The target was the L,D-TPase catalytic domain-containing protein from Magnetococcus.

Target sequence: MSDSERIALGRRTLYQHGWQGARPALYLHGPSQQLFAYHGDGALWGRWRISTARHGFGNQDGSGCTPTGCHQLGDFIGDGEPIGMRFIGREPTGEVALTPLDPTADYITTRIIRLKGTETGINEGAGVDSFARYIYIHGTPHEAQLGQPVSHGCIRMKSAHLMTLFAGFAPGDQLYIDAGVA

Starting minibinder: NNKKIIKYLEKILEILFQLEDIVQPYLNYALEQKDKSGSKEISKIIEILEFIRDIIDDLQVIVMLLIFKLKQNQ

Backbone model:
Amino acid sequence: MSDSERIALGRRTLYQHGWQGARPALYLHGPSQQLFAYHGDGALWGRWRISTARHGFGNQDGSGCTPTGCHQLGDFIGDGEPIGMRFIGREPTGEVALTPLDPTADYITTRIIRLKGTETGINEGAGVDSFARYIYIHGTPHEAQLGQPVSHGCIRMKSAHLMTLFAGFAPGDQLYIDAGVA
Amino acid sequence: NNKKIIKYLEKILEILFQLEDIVQPYLNYALEQKDKSGSKEISKIIEILEFIRDIIDDLQVIVMLLIFKLKQNQ
């Protein structure tokens, strides 16, 4: 699938799932490990390398998978903190982690955007709730791994790219997560 | 006038995505070769490609933010 085909697929998918084009929106294409951002007028605004879960896509609590389908951006956490600020329990630690550390550690850095599923029984509700599962978009010091599915469920971004997303988007903006077909 | 500037910036951004699509596979290949041989020459190639990729990423950020700001200032 070409880049232009992924861009068109993302735009079509967002409109098919209720995006009205007034606010910017996000489309995650699982097979390519890319996040696409569209302006409210439908023009492509951004395209970023990202990482989703090592175990693939799935909505069950405890699966370690990245959830699928229609979401809204929830809480935006970390405004005012420096790039690389490490978070634990959604709280800044005061330590900046800009370089690779323990390759097995799950570092949450820079900013946190929580994801809220909007499809009852699929990604919202008991046992399948993206928000209750603490699924985020967040930064990582392991930037060399971006583009490969290596997380434990969250969507990892390069910190500079996350800062751009954080500035351009707001709570309630739409995100569609497309696992694709293998 | 902002519409014309935005159009040019969108073209620049598209070129930056195309450059990323060219560079990233070579970087991935070089990383695979380093795992096999550990050559100092391969390590230098990786360093250069990572530098180029990081420049492309930084330019993408600048252009995206410029487009965003221009679209807000209608």

All structures here, and every gain, loss or tie in binding, were computed rather than measured.

## Candidate 1

F17S/Q72R changed both binder helices. Phe17, in the first, had packed against target Gly46 and Arg47, its backbone hydrogen bonding to Arg47; Gln72, in the second, had no stable contact. The pair was predicted to impair binding severely. No reliable pose emerged, plausibly because serine could not fill the ring's place, though neither substitution was tested alone.

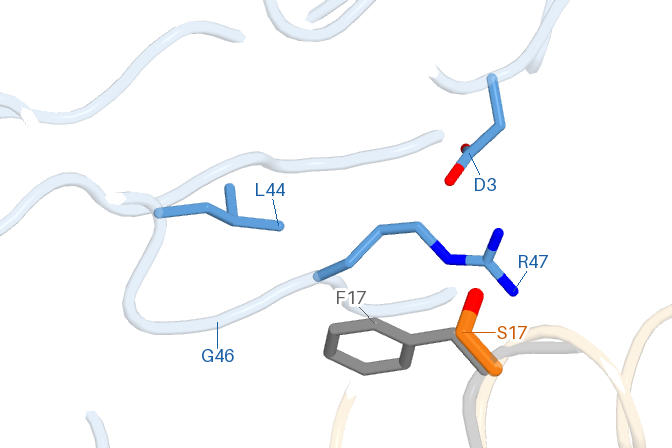
F17S overlaid on the earlier pose near target Gly46 and Arg47, with the old side chain gray, the new orange and target residues blue. Each close-up shows one of several predicted models, with close polar atoms joined by dashes; the text follows the consensus of the predictions, so the two can differ.

## Candidate 2

In D57S/L65I, binder Asp57 had formed salt bridges with target Arg49 and Lys158, and Leu65 had rested on target Thr164. Once both were replaced, the predicted interaction was badly undermined. The binder's placement became uncertain. Losing an acid between two positive groups seemed the likelier cause, but isoleucine's branching may have contributed.

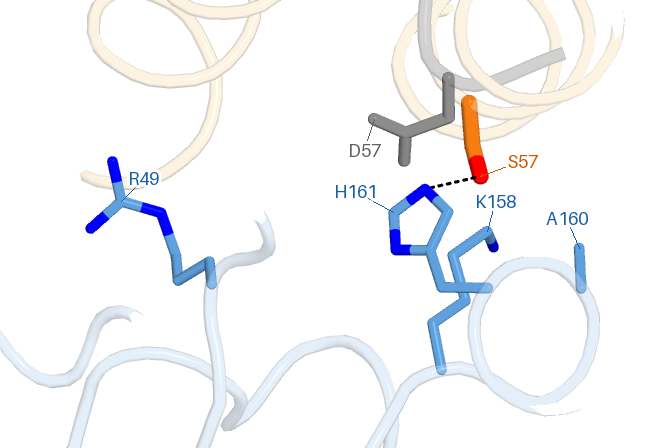
D57S beside target Arg49, Lys158 and His161.

## Candidate 3

L65M/K71E altered the binder's Leu65, against target Thr164, and Lys71, which lay on target His39 and paired with Asp41. The computed outcome was a large loss of binding. Without a dependable pose, either the flexible methionine or the reversed charge could have been responsible.

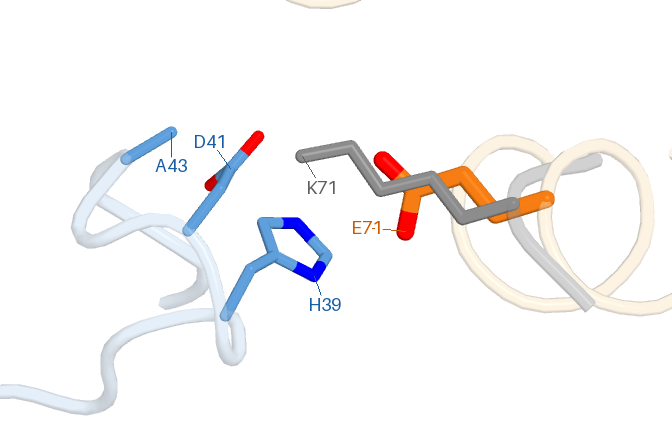
K71E near target His39 and Asp41.

## Candidate 4

K71E alone changed the lysine facing target His39 and Asp41. Predicted binding was far weaker. Again the model could not place the binder confidently, so this charge reversal sufficed, presumably by turning attraction to Asp41 into repulsion.

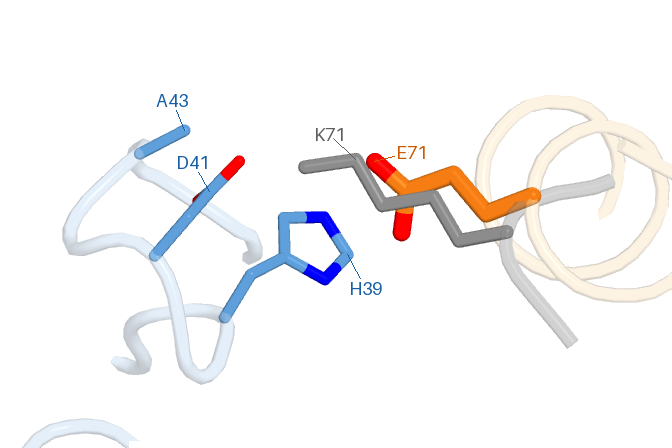
K71E with target His39, Asp41 and Ala43.

## Candidate 5

E10Q/D54N neutralized two binder acids: Glu10, which grazed target Ala43, and Asp54, salt-bridged to target Lys158. The variant was predicted to bind better and became the current lead. Gln10 brushed target Leu44, while Asn54 hydrogen bonded to Lys158. That salt bridge was evidently dispensable, but the contacts did not explain the gain or show which substitution supplied it.

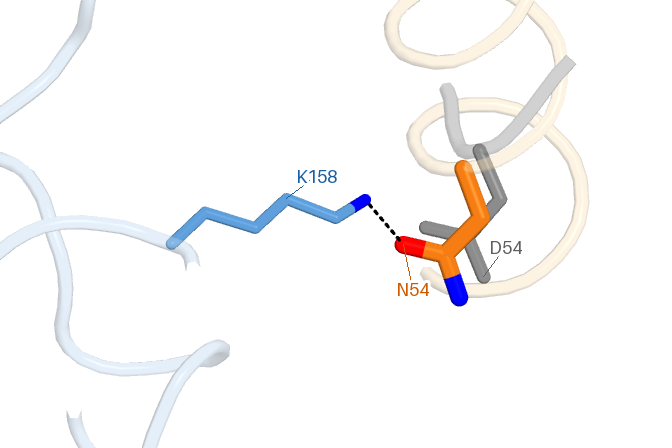
D54N beside target Lys158.

## Candidate 6

M64Q replaced a second-helix methionine that packed on target Gly46 and Trp48 and hydrogen bonded through its backbone to Trp45. It was predicted to improve binding, and was carried forward. Gln64 kept the backbone bond, packed against both tryptophans, and added hydrogen bonds to Trp48 and the Trp45 backbone. An amide of similar reach apparently suited this strand, whose polar groups methionine could hardly satisfy.

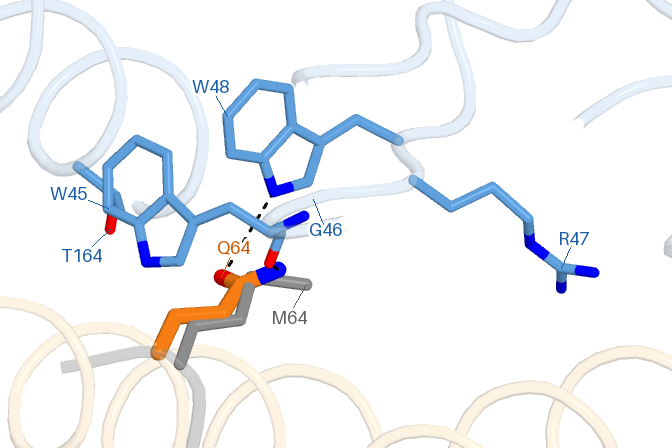
M64Q against target Trp45, Gly46 and Trp48.

## Candidate 7

Q10L/D21W changed the binder's Gln10, lightly touching target Leu44, and Asp21, which paired with target Arg47 despite lying near the similarly charged Asp3. With these made, the modelled interaction was greatly undermined. No convincing pose remained. Exchanging a salt bridge for a bulky ring was the likelier culprit, although Leu10 could not be excluded.

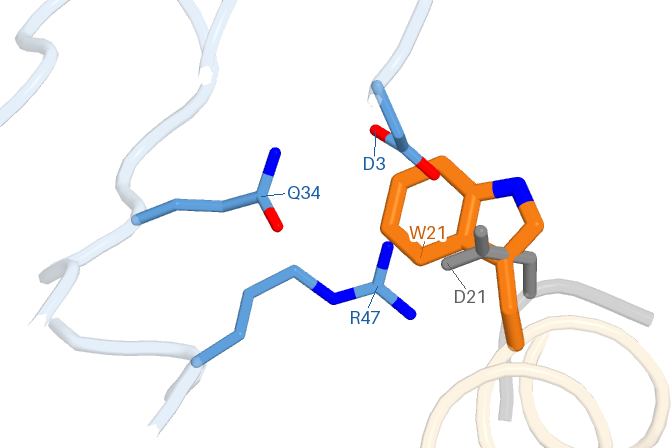
D21W near target Asp3 and Arg47.

## Candidate 8

Q60L replaced a second-helix glutamine that only skimmed target Arg47 and His161. The predicted outcome was a large loss of binding. Leu60 held no stable contact. Binder Leu13, Gln64 and Phe68 gained packing elsewhere, but Glu20 lost its salt bridge to target Arg49 and Arg53 its packing there, suggesting that the binder had shifted unfavorably.

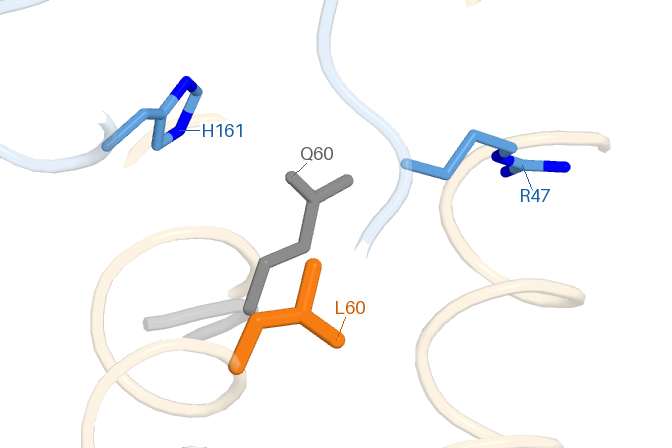
Q60L near target Arg47 and His161.

## Candidate 9

F17E/F68D replaced the binder rings lying on target Gly46 and Arg47, and on Trp45 and Gly168, respectively. Computed binding was much weaker. The pose could not be trusted. Glycines leave flat patches for large side chains to cover, and burying acids there was probably costly, though their separate effects were unknown.

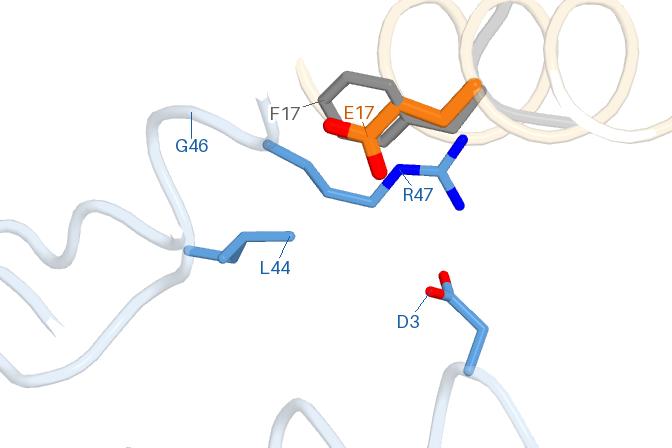
F17E overlaid on the earlier pose near target Gly46 and Arg47.

## Candidate 10

Q24V shortened a first-helix residue that packed on target Arg49. The variant was predicted to bind about as well as the current lead and was not kept. Valine made the same contact, so the amide seemed unnecessary.

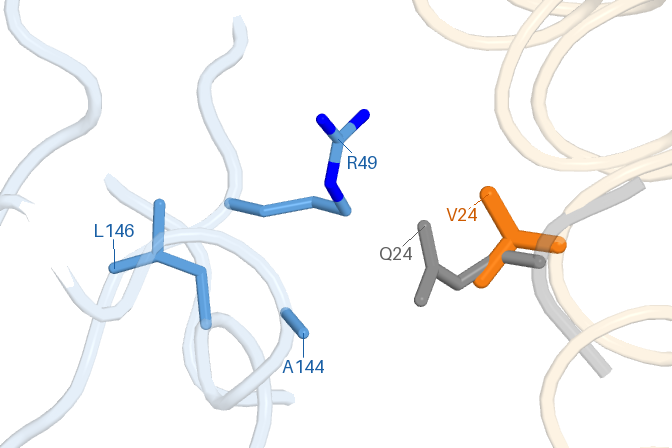
Q24V beside target Arg49.

## Candidate 11

Q60M returned to the binder glutamine skimming target Arg47 and His161. It was predicted to impair binding, though less than leucine had. Met60 brushed those residues and target Trp48 without packing firmly. Both hydrophobic replacements thus fared worse, perhaps because these surroundings favored a polar group.

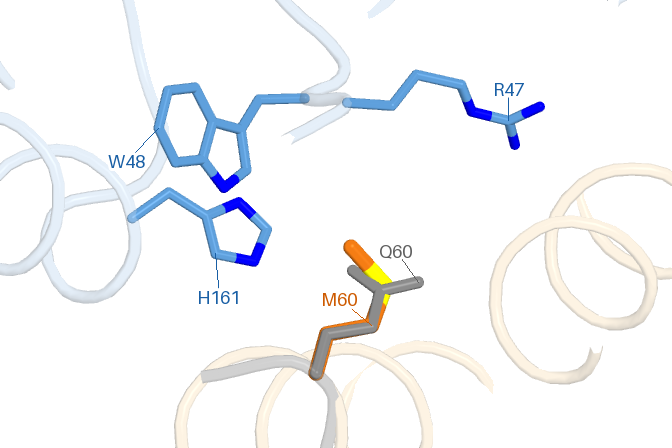
Q60M near target Arg47, Trp48 and His161.

## Candidate 12

D57Y/K71L changed binder Asp57, paired with target Arg49 and Lys158, and Lys71, paired with target Asp41. Once they were made, the predicted interaction was severely undermined. Tyr57 still packed on Lys158 and His161, and Leu71 on His39, but their salt bridges vanished, as did binder Glu20's to Arg49. Packing apparently could not replace charge pairing, though the blame could not be divided.

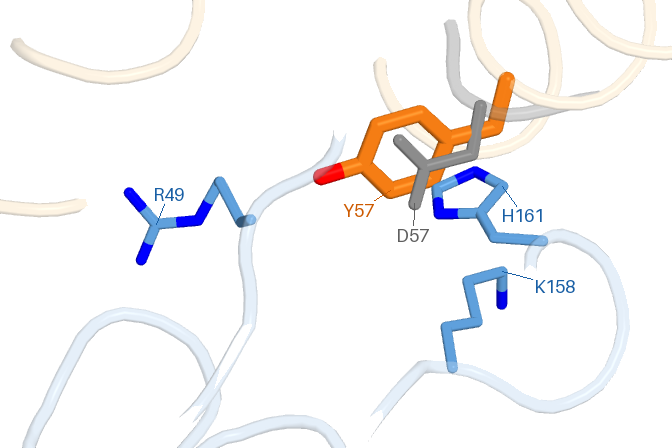
D57Y among target Arg49, Lys158 and His161.

## Candidate 13

Q64A truncated the binder glutamine bonded to target Trp45 and Trp48. The computed outcome was a loss of binding. Alanine merely grazed Trp45, and binder Gln24 left target Arg49. This supported the idea that position 64 needed both reach and hydrogen bonding.

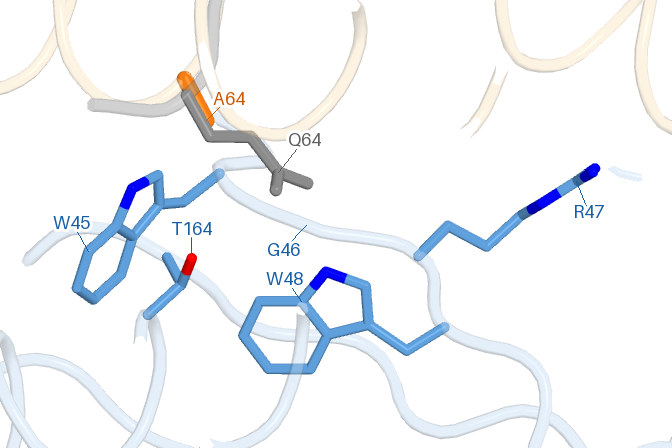
Q64A facing target Trp45 and Trp48.

## Candidate 14

F17Y/F68L revisited binder Phe17, on target Gly46 and Arg47, and Phe68, on target Trp45 and Gly168. Predicted binding was stronger, making this the current lead. Tyr17 retained its contacts and added a hydrogen bond to the Arg47 backbone; Leu68 retained its own and reached Ala167. Binder Gln64 gained packing on target Thr164 but lost its side-chain bond to the Trp45 backbone. Unlike the earlier acids, both residues preserved nonpolar cover, and either could have supplied the gain.

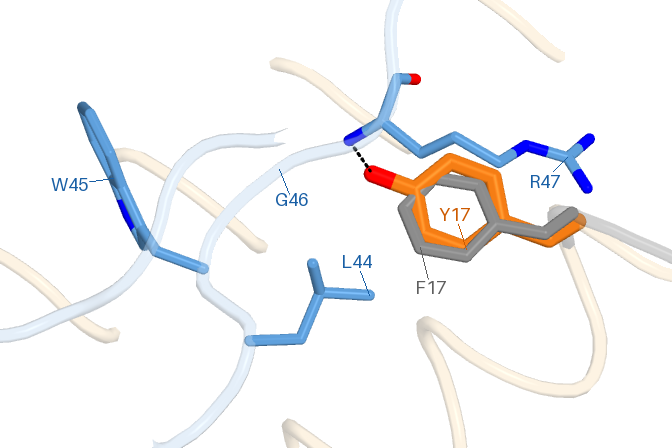
F17Y against target Gly46 and Arg47.

## Candidate 15

V61Q lengthened a second-helix residue resting on target Ala160. The variant was predicted to bind worse. Gln61 hydrogen bonded to Thr164 and the Ala160 backbone, but binder Gln64 lost its hold on target Trp45, and Asp57 its packing on Lys158. The longer side chain probably displaced its neighbors, outweighing the new bonds.

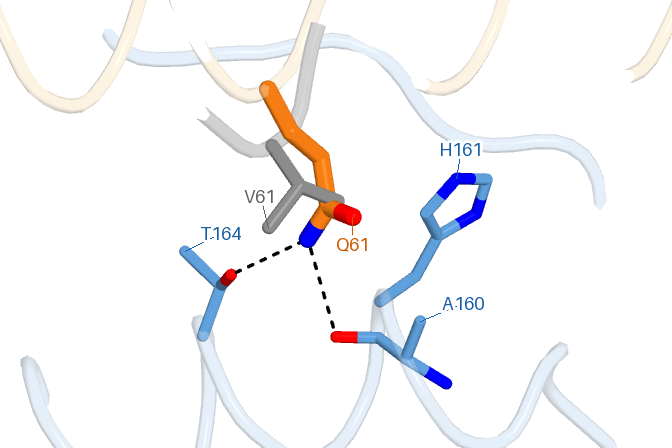
V61Q against target Ala160, His161 and Thr164.

## Candidate 16

Q60E/V61Q changed binder Gln60, now just touching target His161, along with Val61 on target Ala160. The pair was predicted to impair binding. Glu60 grazed target Arg47 without forming a salt bridge, while Gln61 made the same hydrogen bonds with the same losses nearby. The acid evidently did not rescue V61Q.

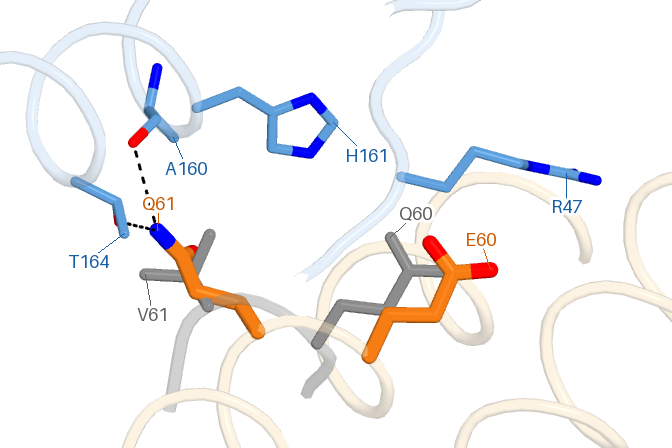
Q60E/V61Q near target Arg47, Ala160, His161 and Thr164.

## Candidate 17

I52L changed a second-helix residue with no lasting target contact. With it, the modelled interaction was preserved as in the current lead, and the substitution was not kept. Leucine also stayed clear of the target, as expected for a conservative exchange outside the interface.

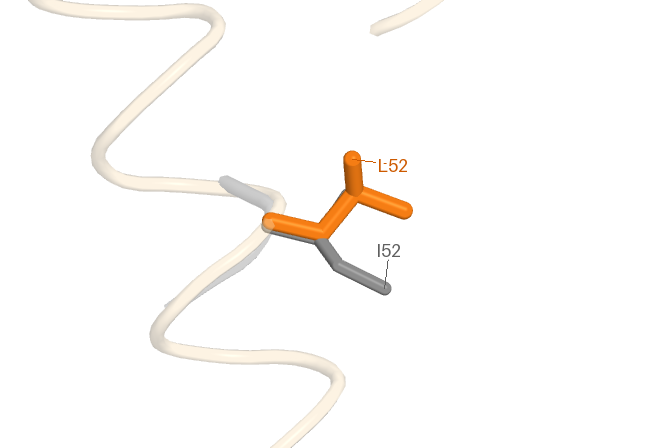
I52L, with no target residue close enough to draw.

## What the target wanted

The best design was candidate 14, carrying E10Q/F17Y/D54N/M64Q/F68L. It had a confidently modelled interface and was predicted to bind far better than the starting design.

Final sequence: NNKKIIKYLQKILEILYQLEDIVQPYLNYALEQKDKSGSKEISKIIEILEFIRNIIDDLQVIVQLLILKLKQNQ

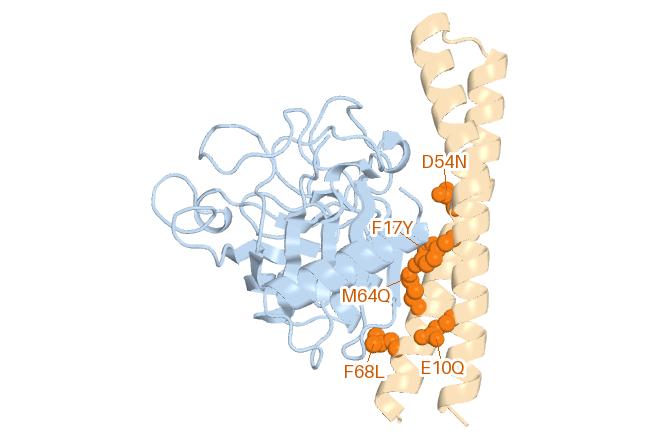
The final complex, with the target pale blue, the binder pale orange and substituted side chains as orange spheres.

The predictions favored nonpolar cover of the target's strand and neighboring helix: an aromatic at binder position 17 over Gly46 and Arg47, a compact valine at 61 on Ala160, and a sizeable hydrophobe at 68 against Trp45, Ala167 and Gly168. Leu65 stayed on Thr164, though it was never varied alone. At 64, glutamine, which both packed and hydrogen bonded to Trp48, beat methionine and alanine.

They also favored matched charges around that patch: binder Asp57 between target Arg49 and Lys158, Glu20 and Asp21 near target Arg47, and Lys71 opposite target Asp41. A neutral amide sufficed at 54, and positions 24 and 52 tolerated the changes tried.

The clearest things to avoid were an acid at 71, leucine or methionine at 60, and glutamine at 61. Paired substitutions also argued against removing the charge at 21 or 57, or putting small polar or acidic residues at 17 and 68.